The target is an AraC family transcriptional regulator from Clostridium, or possibly one domain of it.

Target sequence: MLKACNLNKNKFYIKDIRIKKVLKLLKDREEISDTIIDDLAKSVFLSKSRLSHLFKEETNISLNSFIVITKIVKTYDYMLEGKNITDASIKAGFYSPSHFATTNKNMFGISANEIRKDIRVIEI

Starting minibinder sequence: QSSSLSLRELIRDFLRRFREDFSRVIDAEEEEEEEELSLSERFRRMMRVVADFREAVRRLQAQ

Every structure and every effect on binding described here is computed, and none is measured.

In terms of predicted binding, S40R is neither a gain nor a loss relative to the parent, the best design so far, which here is the starting sequence. S40, in the binder's second helix, makes a backbone-to-backbone hydrogen bond with target E58. The arginine bonds instead to the backbone of target E57. Although acidic residues are close by, it forms no salt bridge, which may be why the added charge brings nothing.

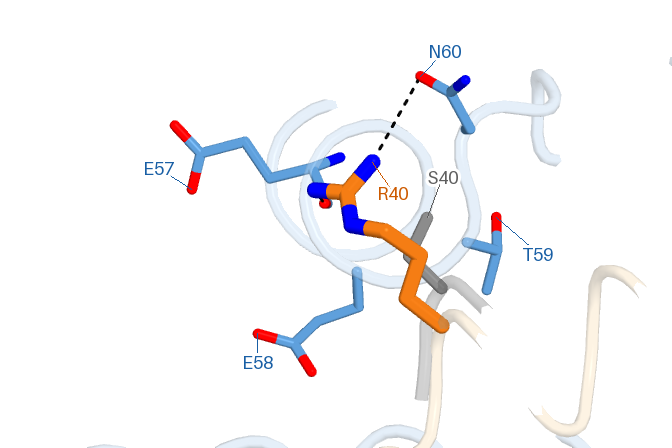
S40R beside target E57, E58, T59 and N60, with the old side chain in gray, the new one in orange and target residues in blue. The close-ups each come from a single predicted structure, whose polar contacts are dashed; the discussion ignores those that don't recur across predictions.

Set against the parent, L7F is predicted to match it. L7, early in the binder's first helix, rests against target I110, E114 and D118. Phenylalanine keeps these partners and adds a backbone hydrogen bond to D118. The partly acidic patch seems to have room for a ring without rewarding it.

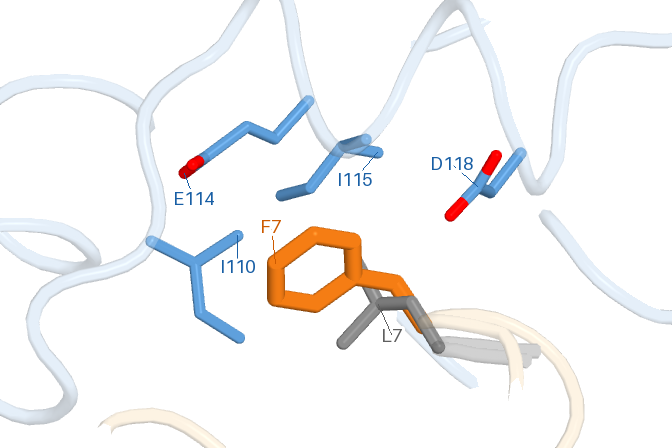
L7F with target I110, E114, I115 and D118.

For F22D, the computed result is worse than the parent's. F22, in the first helix, lies against target L23, K27 and F66. Aspartate holds no lasting contact, even with the oppositely charged K27. The binder shifts, and its F18 and I26 lose target F66 and L23, respectively. A short, charged side chain is probably a poor cover for this largely nonpolar surface.

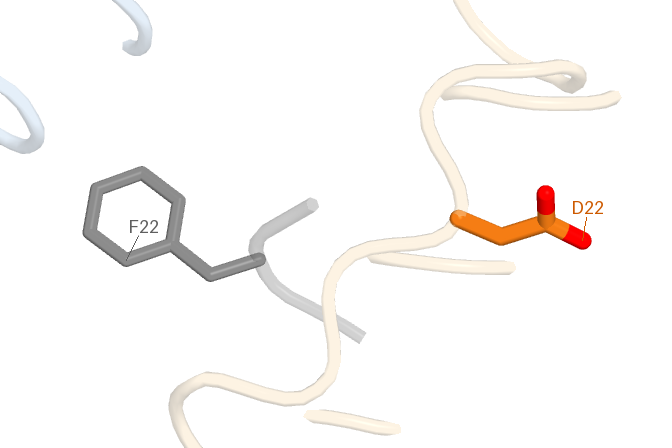
F22D, with the old binder laid onto the new pose and no target residue near enough to draw.

In predicted binding, L15F is a large step backward from the parent. L15, in the first helix, sits against V73 and Y76 on a target helix. With phenylalanine, no reliable bound arrangement emerges, so there are no new contacts to inspect. Both residues are hydrophobic, which suggests a problem of size or shape.

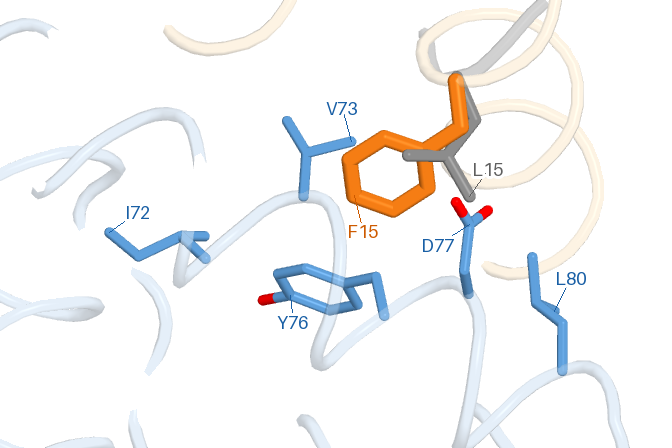
L15F with target I72, V73, Y76, D77 and L80.

E29Q is expected to perform on a par with the parent. E29, in the loop between the binder's helices, only grazes target I17 and K20, and glutamine is just as loosely placed near target Y13 and K20. With so little contact, the negative charge appears dispensable.

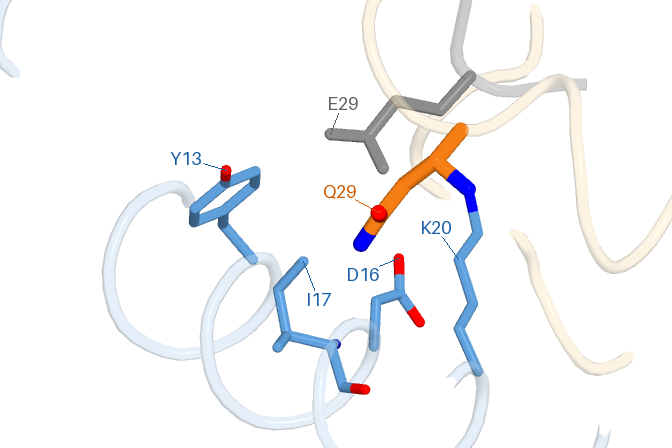
E29Q with target Y13, D16, I17 and K20.

F22A comes out worse than the parent in the calculation. Alanine keeps none of the ring's contacts with target L23, K27 and F66. Binder V25 moves against target L23, and binder A28 gains a backbone hydrogen bond to target K20, but these do not make up the difference. Since alanine is uncharged, lost nonpolar contact is a likely cost shared with F22D.

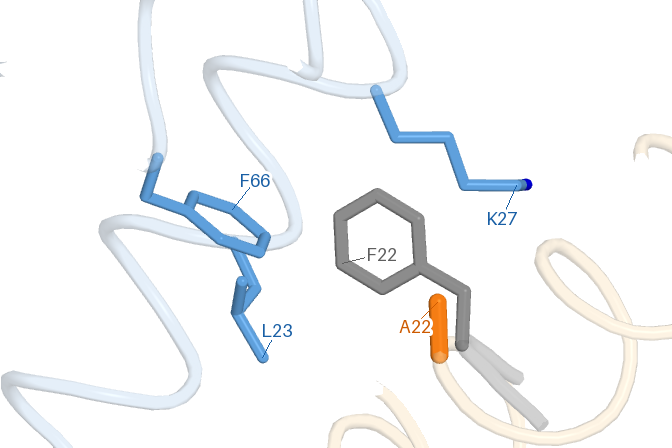
F22A with target L23, K27 and F66.

For modelled binding, F14W is a major setback relative to the parent. F14, in the first helix, shares target V73 and Y76 with its neighbor L15. The tryptophan mutant cannot be placed on the target with confidence. A plausible reading is that the space fits a single ring but not tryptophan's fused pair.

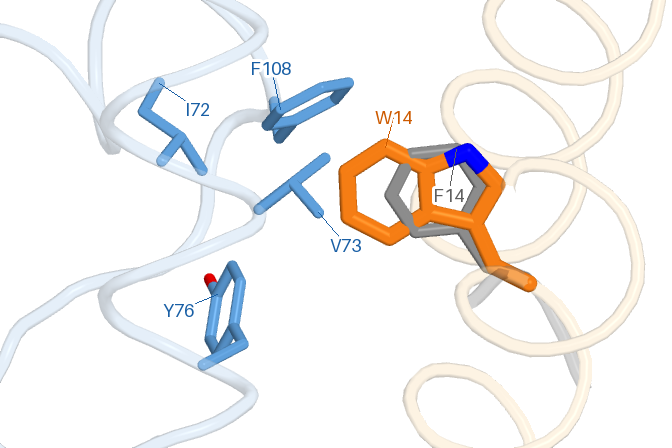
F14W with target I72, V73, Y76 and F108.

L15K is predicted to underperform the parent by a wide margin. Lysine gives up leucine's contacts with target V73 and Y76, lying instead against target D77 and L80 and forming a salt bridge with D77. An appealing charge pair can thus accompany a much poorer design. Together with L15F, this suggests that the position needs a nonpolar side chain of about leucine's shape.

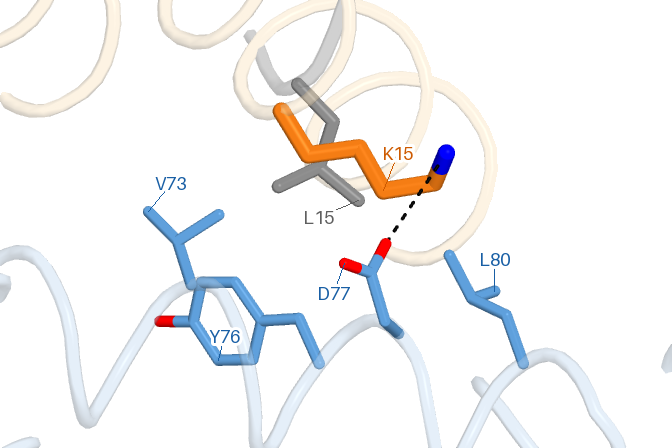
L15K with target V73, Y76, D77 and L80.

F18Y and the parent are computed to be roughly equivalent. F18, in the first helix, covers the hydrophobic target residues F66, I69 and V73. Tyrosine retains I69 and V73 but loses F66, and its hydroxyl finds no hydrogen-bond partner on the target. Keeping the ring in much the same place is apparently enough.

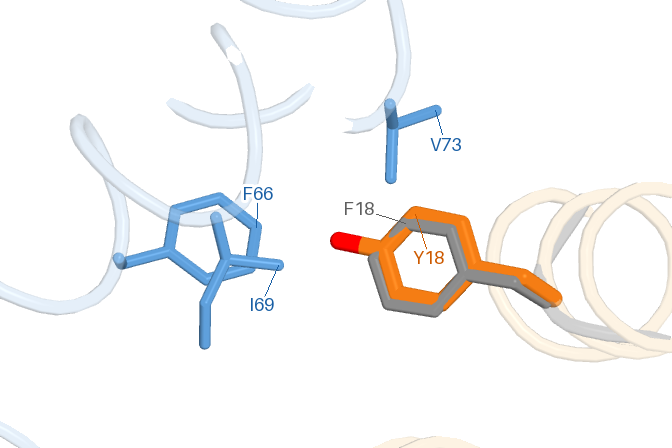
F18Y with target F66, I69 and V73.

In terms of expected binding, I11V neither gains nor loses ground against the parent. I11, in the first helix, touches target Y76 and I119, and valine reaches both despite being a carbon shorter. A compact, branched side chain seems to supply what this spot needs.

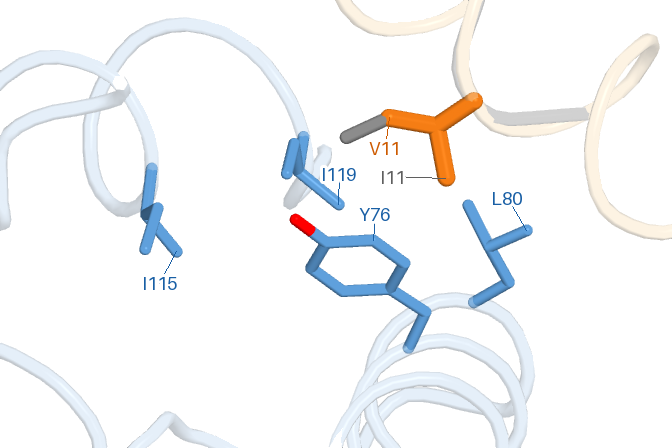
I11V with target Y76, L80, I115 and I119.

S40N is predicted to keep pace with the parent. Like serine, asparagine hydrogen-bonds to the backbone of target E58, and it also leans against that residue. Serine, arginine and asparagine all fare alike, so side-chain identity probably matters little here, at least among polar residues.

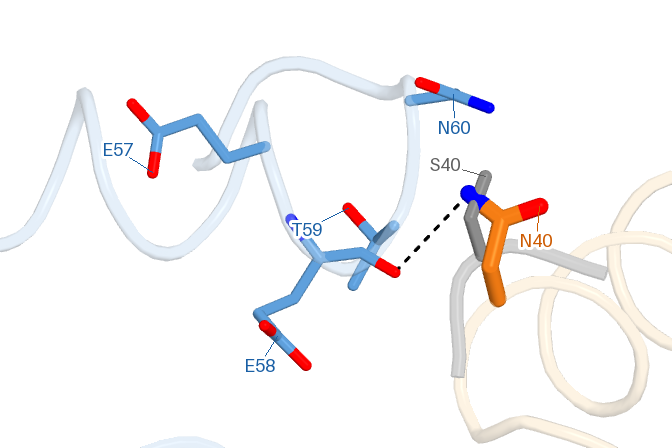
S40N with target E57, E58, T59 and N60.

For E29K, the computed result is about the same as the parent's. Where glutamate only brushes the target, lysine lies against target K20, bringing like charges together. Long side chains on a loop can often turn their charged tips toward water, which may explain why negative, neutral and positive residues are all tolerated.

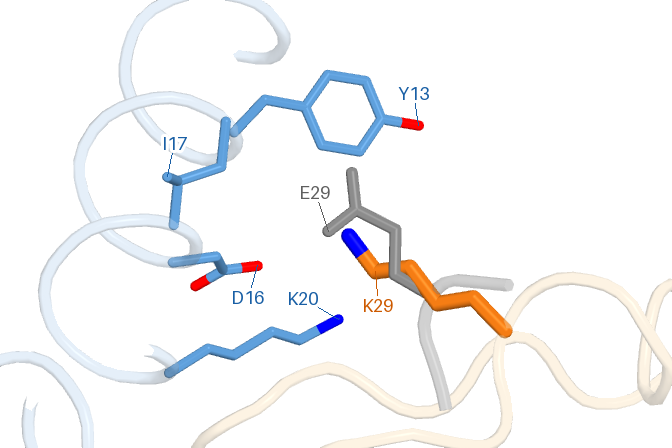
E29K with target Y13, D16, I17 and K20.

In modelled binding, L39N is a step back from the parent. L39, near the start of the second helix, nestles against target I19 and E58. Asparagine loses I19 and makes only glancing contact with target K20 and E58. It is similar to leucine in size but polar, so the likely cost is the lost hydrophobic contact.

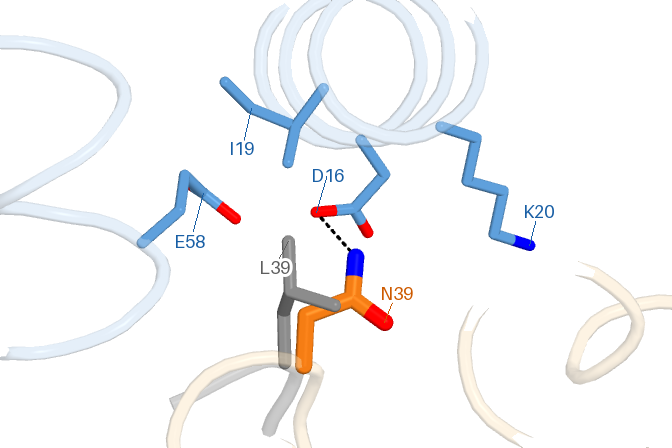
L39N with target D16, I19, K20 and E58.

M46L is predicted to outperform the parent. Methionine and leucine both meet target F66 from the second helix, so the visible differences lie elsewhere. Binder L15 gains target L80, binder L39 trades target I19 for I14, and binder S40 bonds to the backbone of target F12, while the hydrogen bond from binder S23 to target K27 disappears. The less flexible leucine may seat the helix better, though the contacts do not establish this. M46L is carried forward into the new parent.

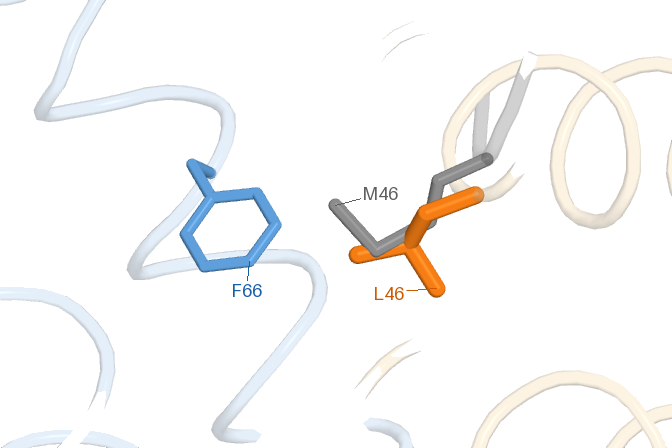
M46L with target F66.

I11Y comes out far worse than the new parent in the calculation. In that parent, binder I11 rests on target Y76, but with tyrosine there is no dependable model of the complex. Given that valine is tolerated, the bulky ring and its hydroxyl probably exceed the room available.

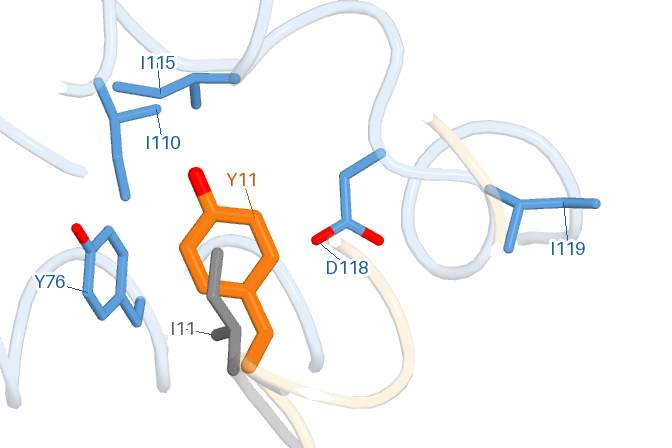
I11Y with target Y76, I110, I115, D118 and I119.

For predicted binding, E32D is neither an advance on the parent nor a retreat. Neither acid holds a lasting contact with the target from this binder loop position. Elsewhere, binder L39 returns from target I14 to I19, and binder S40 loses its bonds to the backbone of target F12 and I14. Those contacts vanish at no evident cost, so they are unlikely to explain the gain from M46L.

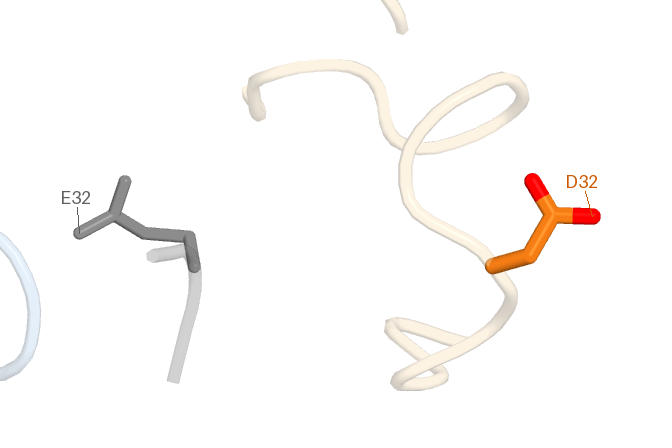
E32D, with the old binder laid onto the new pose and no target residue close enough to show.

L60W is expected to do better than the parent. L60, near the end of the second helix, has no consistent partner on the target, whereas tryptophan reaches target E114. Binder M47 also picks up target I69, and binder L39 settles on target I19. The broad ring probably helps by extending the edge of the interface over the nonpolar part of the glutamate side chain. L60W joins M46L in the parent.

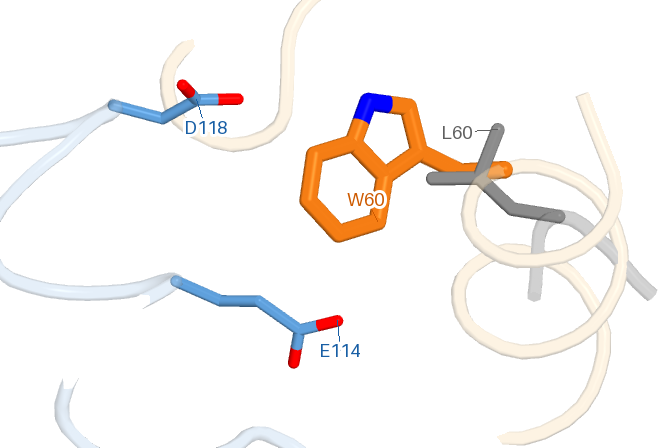
L60W with target E114 and D118.

For F22L, the computed result is better than the parent's. Leucine keeps phenylalanine's contacts with target L23 and K27 and gives up F66, while binder V25 comes against target L23. Read alongside aspartate and alanine, this suggests that the position needs enough nonpolar bulk to reach L23 and K27, but no ring. Leucine may also let the helix lie more snugly. F22L is kept along with M46L and L60W.

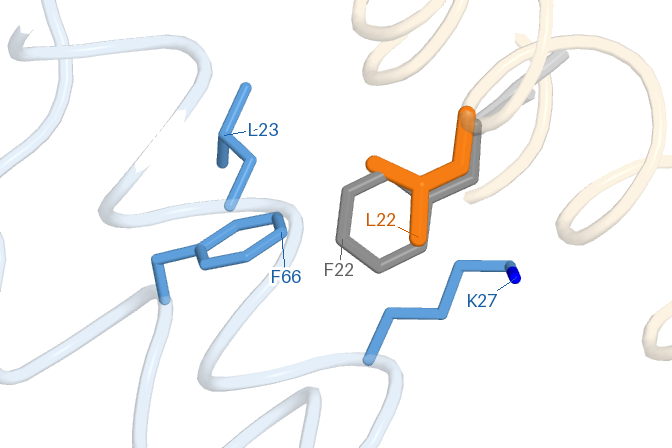
F22L with target L23, K27 and F66.

In terms of predicted binding, I26M falls behind the parent. I26, at the end of the first helix, lies against target L23, K24 and K27, and methionine touches the same residues. Farther away, binder M47 loses target I69. The local contacts do not explain the drop, though a flexible methionine may fit less firmly than a branched isoleucine. I26 stays.

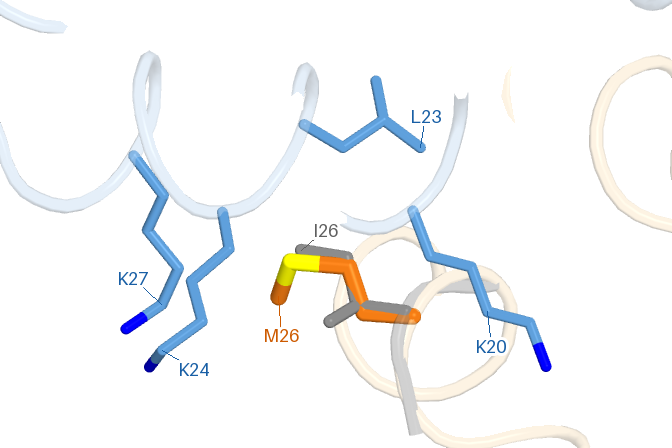
I26M with target K20, L23, K24 and K27.

The best design overall carries F22L, M46L and L60W. It is predicted to bind far better than the starting design, and its interface is modelled with confidence.

Final sequence: QSSSLSLRELIRDFLRRFREDLSRVIDAEEEEEEEELSLSERFRRLMRVVADFREAVRRWQAQ

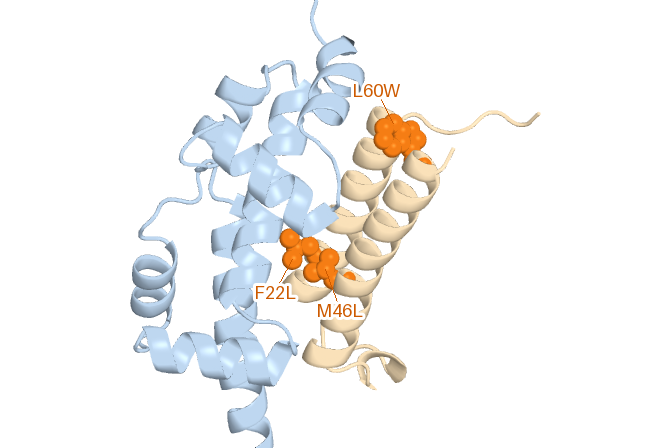
The whole final complex, with the target in pale blue, the binder in pale orange and the side chains that differ from the start as orange spheres.

For this target, the predictions favor a mostly hydrophobic binding face with closely matched side chains. On the binder's first helix, positions 11, 14, 15 and 18 cover the target surface around I69, V73 and Y76. They favor isoleucine or valine at 11, phenylalanine at 14, leucine at 15, and phenylalanine or tyrosine at 18. Farther along, target L23 and K27 are best met by leucine at binder position 22 and isoleucine at 26.

On the second helix, the predictions favor leucine at 39 against target I19, leucine at 46 against target F66, and tryptophan at 60 against target E114. Binder F43, M47, V50, F53 and V57 spread nonpolar contact across target I61, F66, I69, F108 and I110, while binder R19 pairs with target D77 and binder Q61 hydrogen-bonds to target G109 and E114. These residues are never mutated here, so their importance is inferred from the models alone. Binder positions 7, 29, 32 and 40 accept the changes tried, with no predicted gain.

The predictions argue against larger rings at binder positions 11, 14 and 15, a very small side chain at 22, and methionine at 26. They also argue against trading nonpolar contact at 15, 22 or 39 for a polar or charged group, even when a salt bridge results. Added bulk is favored only at the rim, where it reaches target surface that the old side chain misses.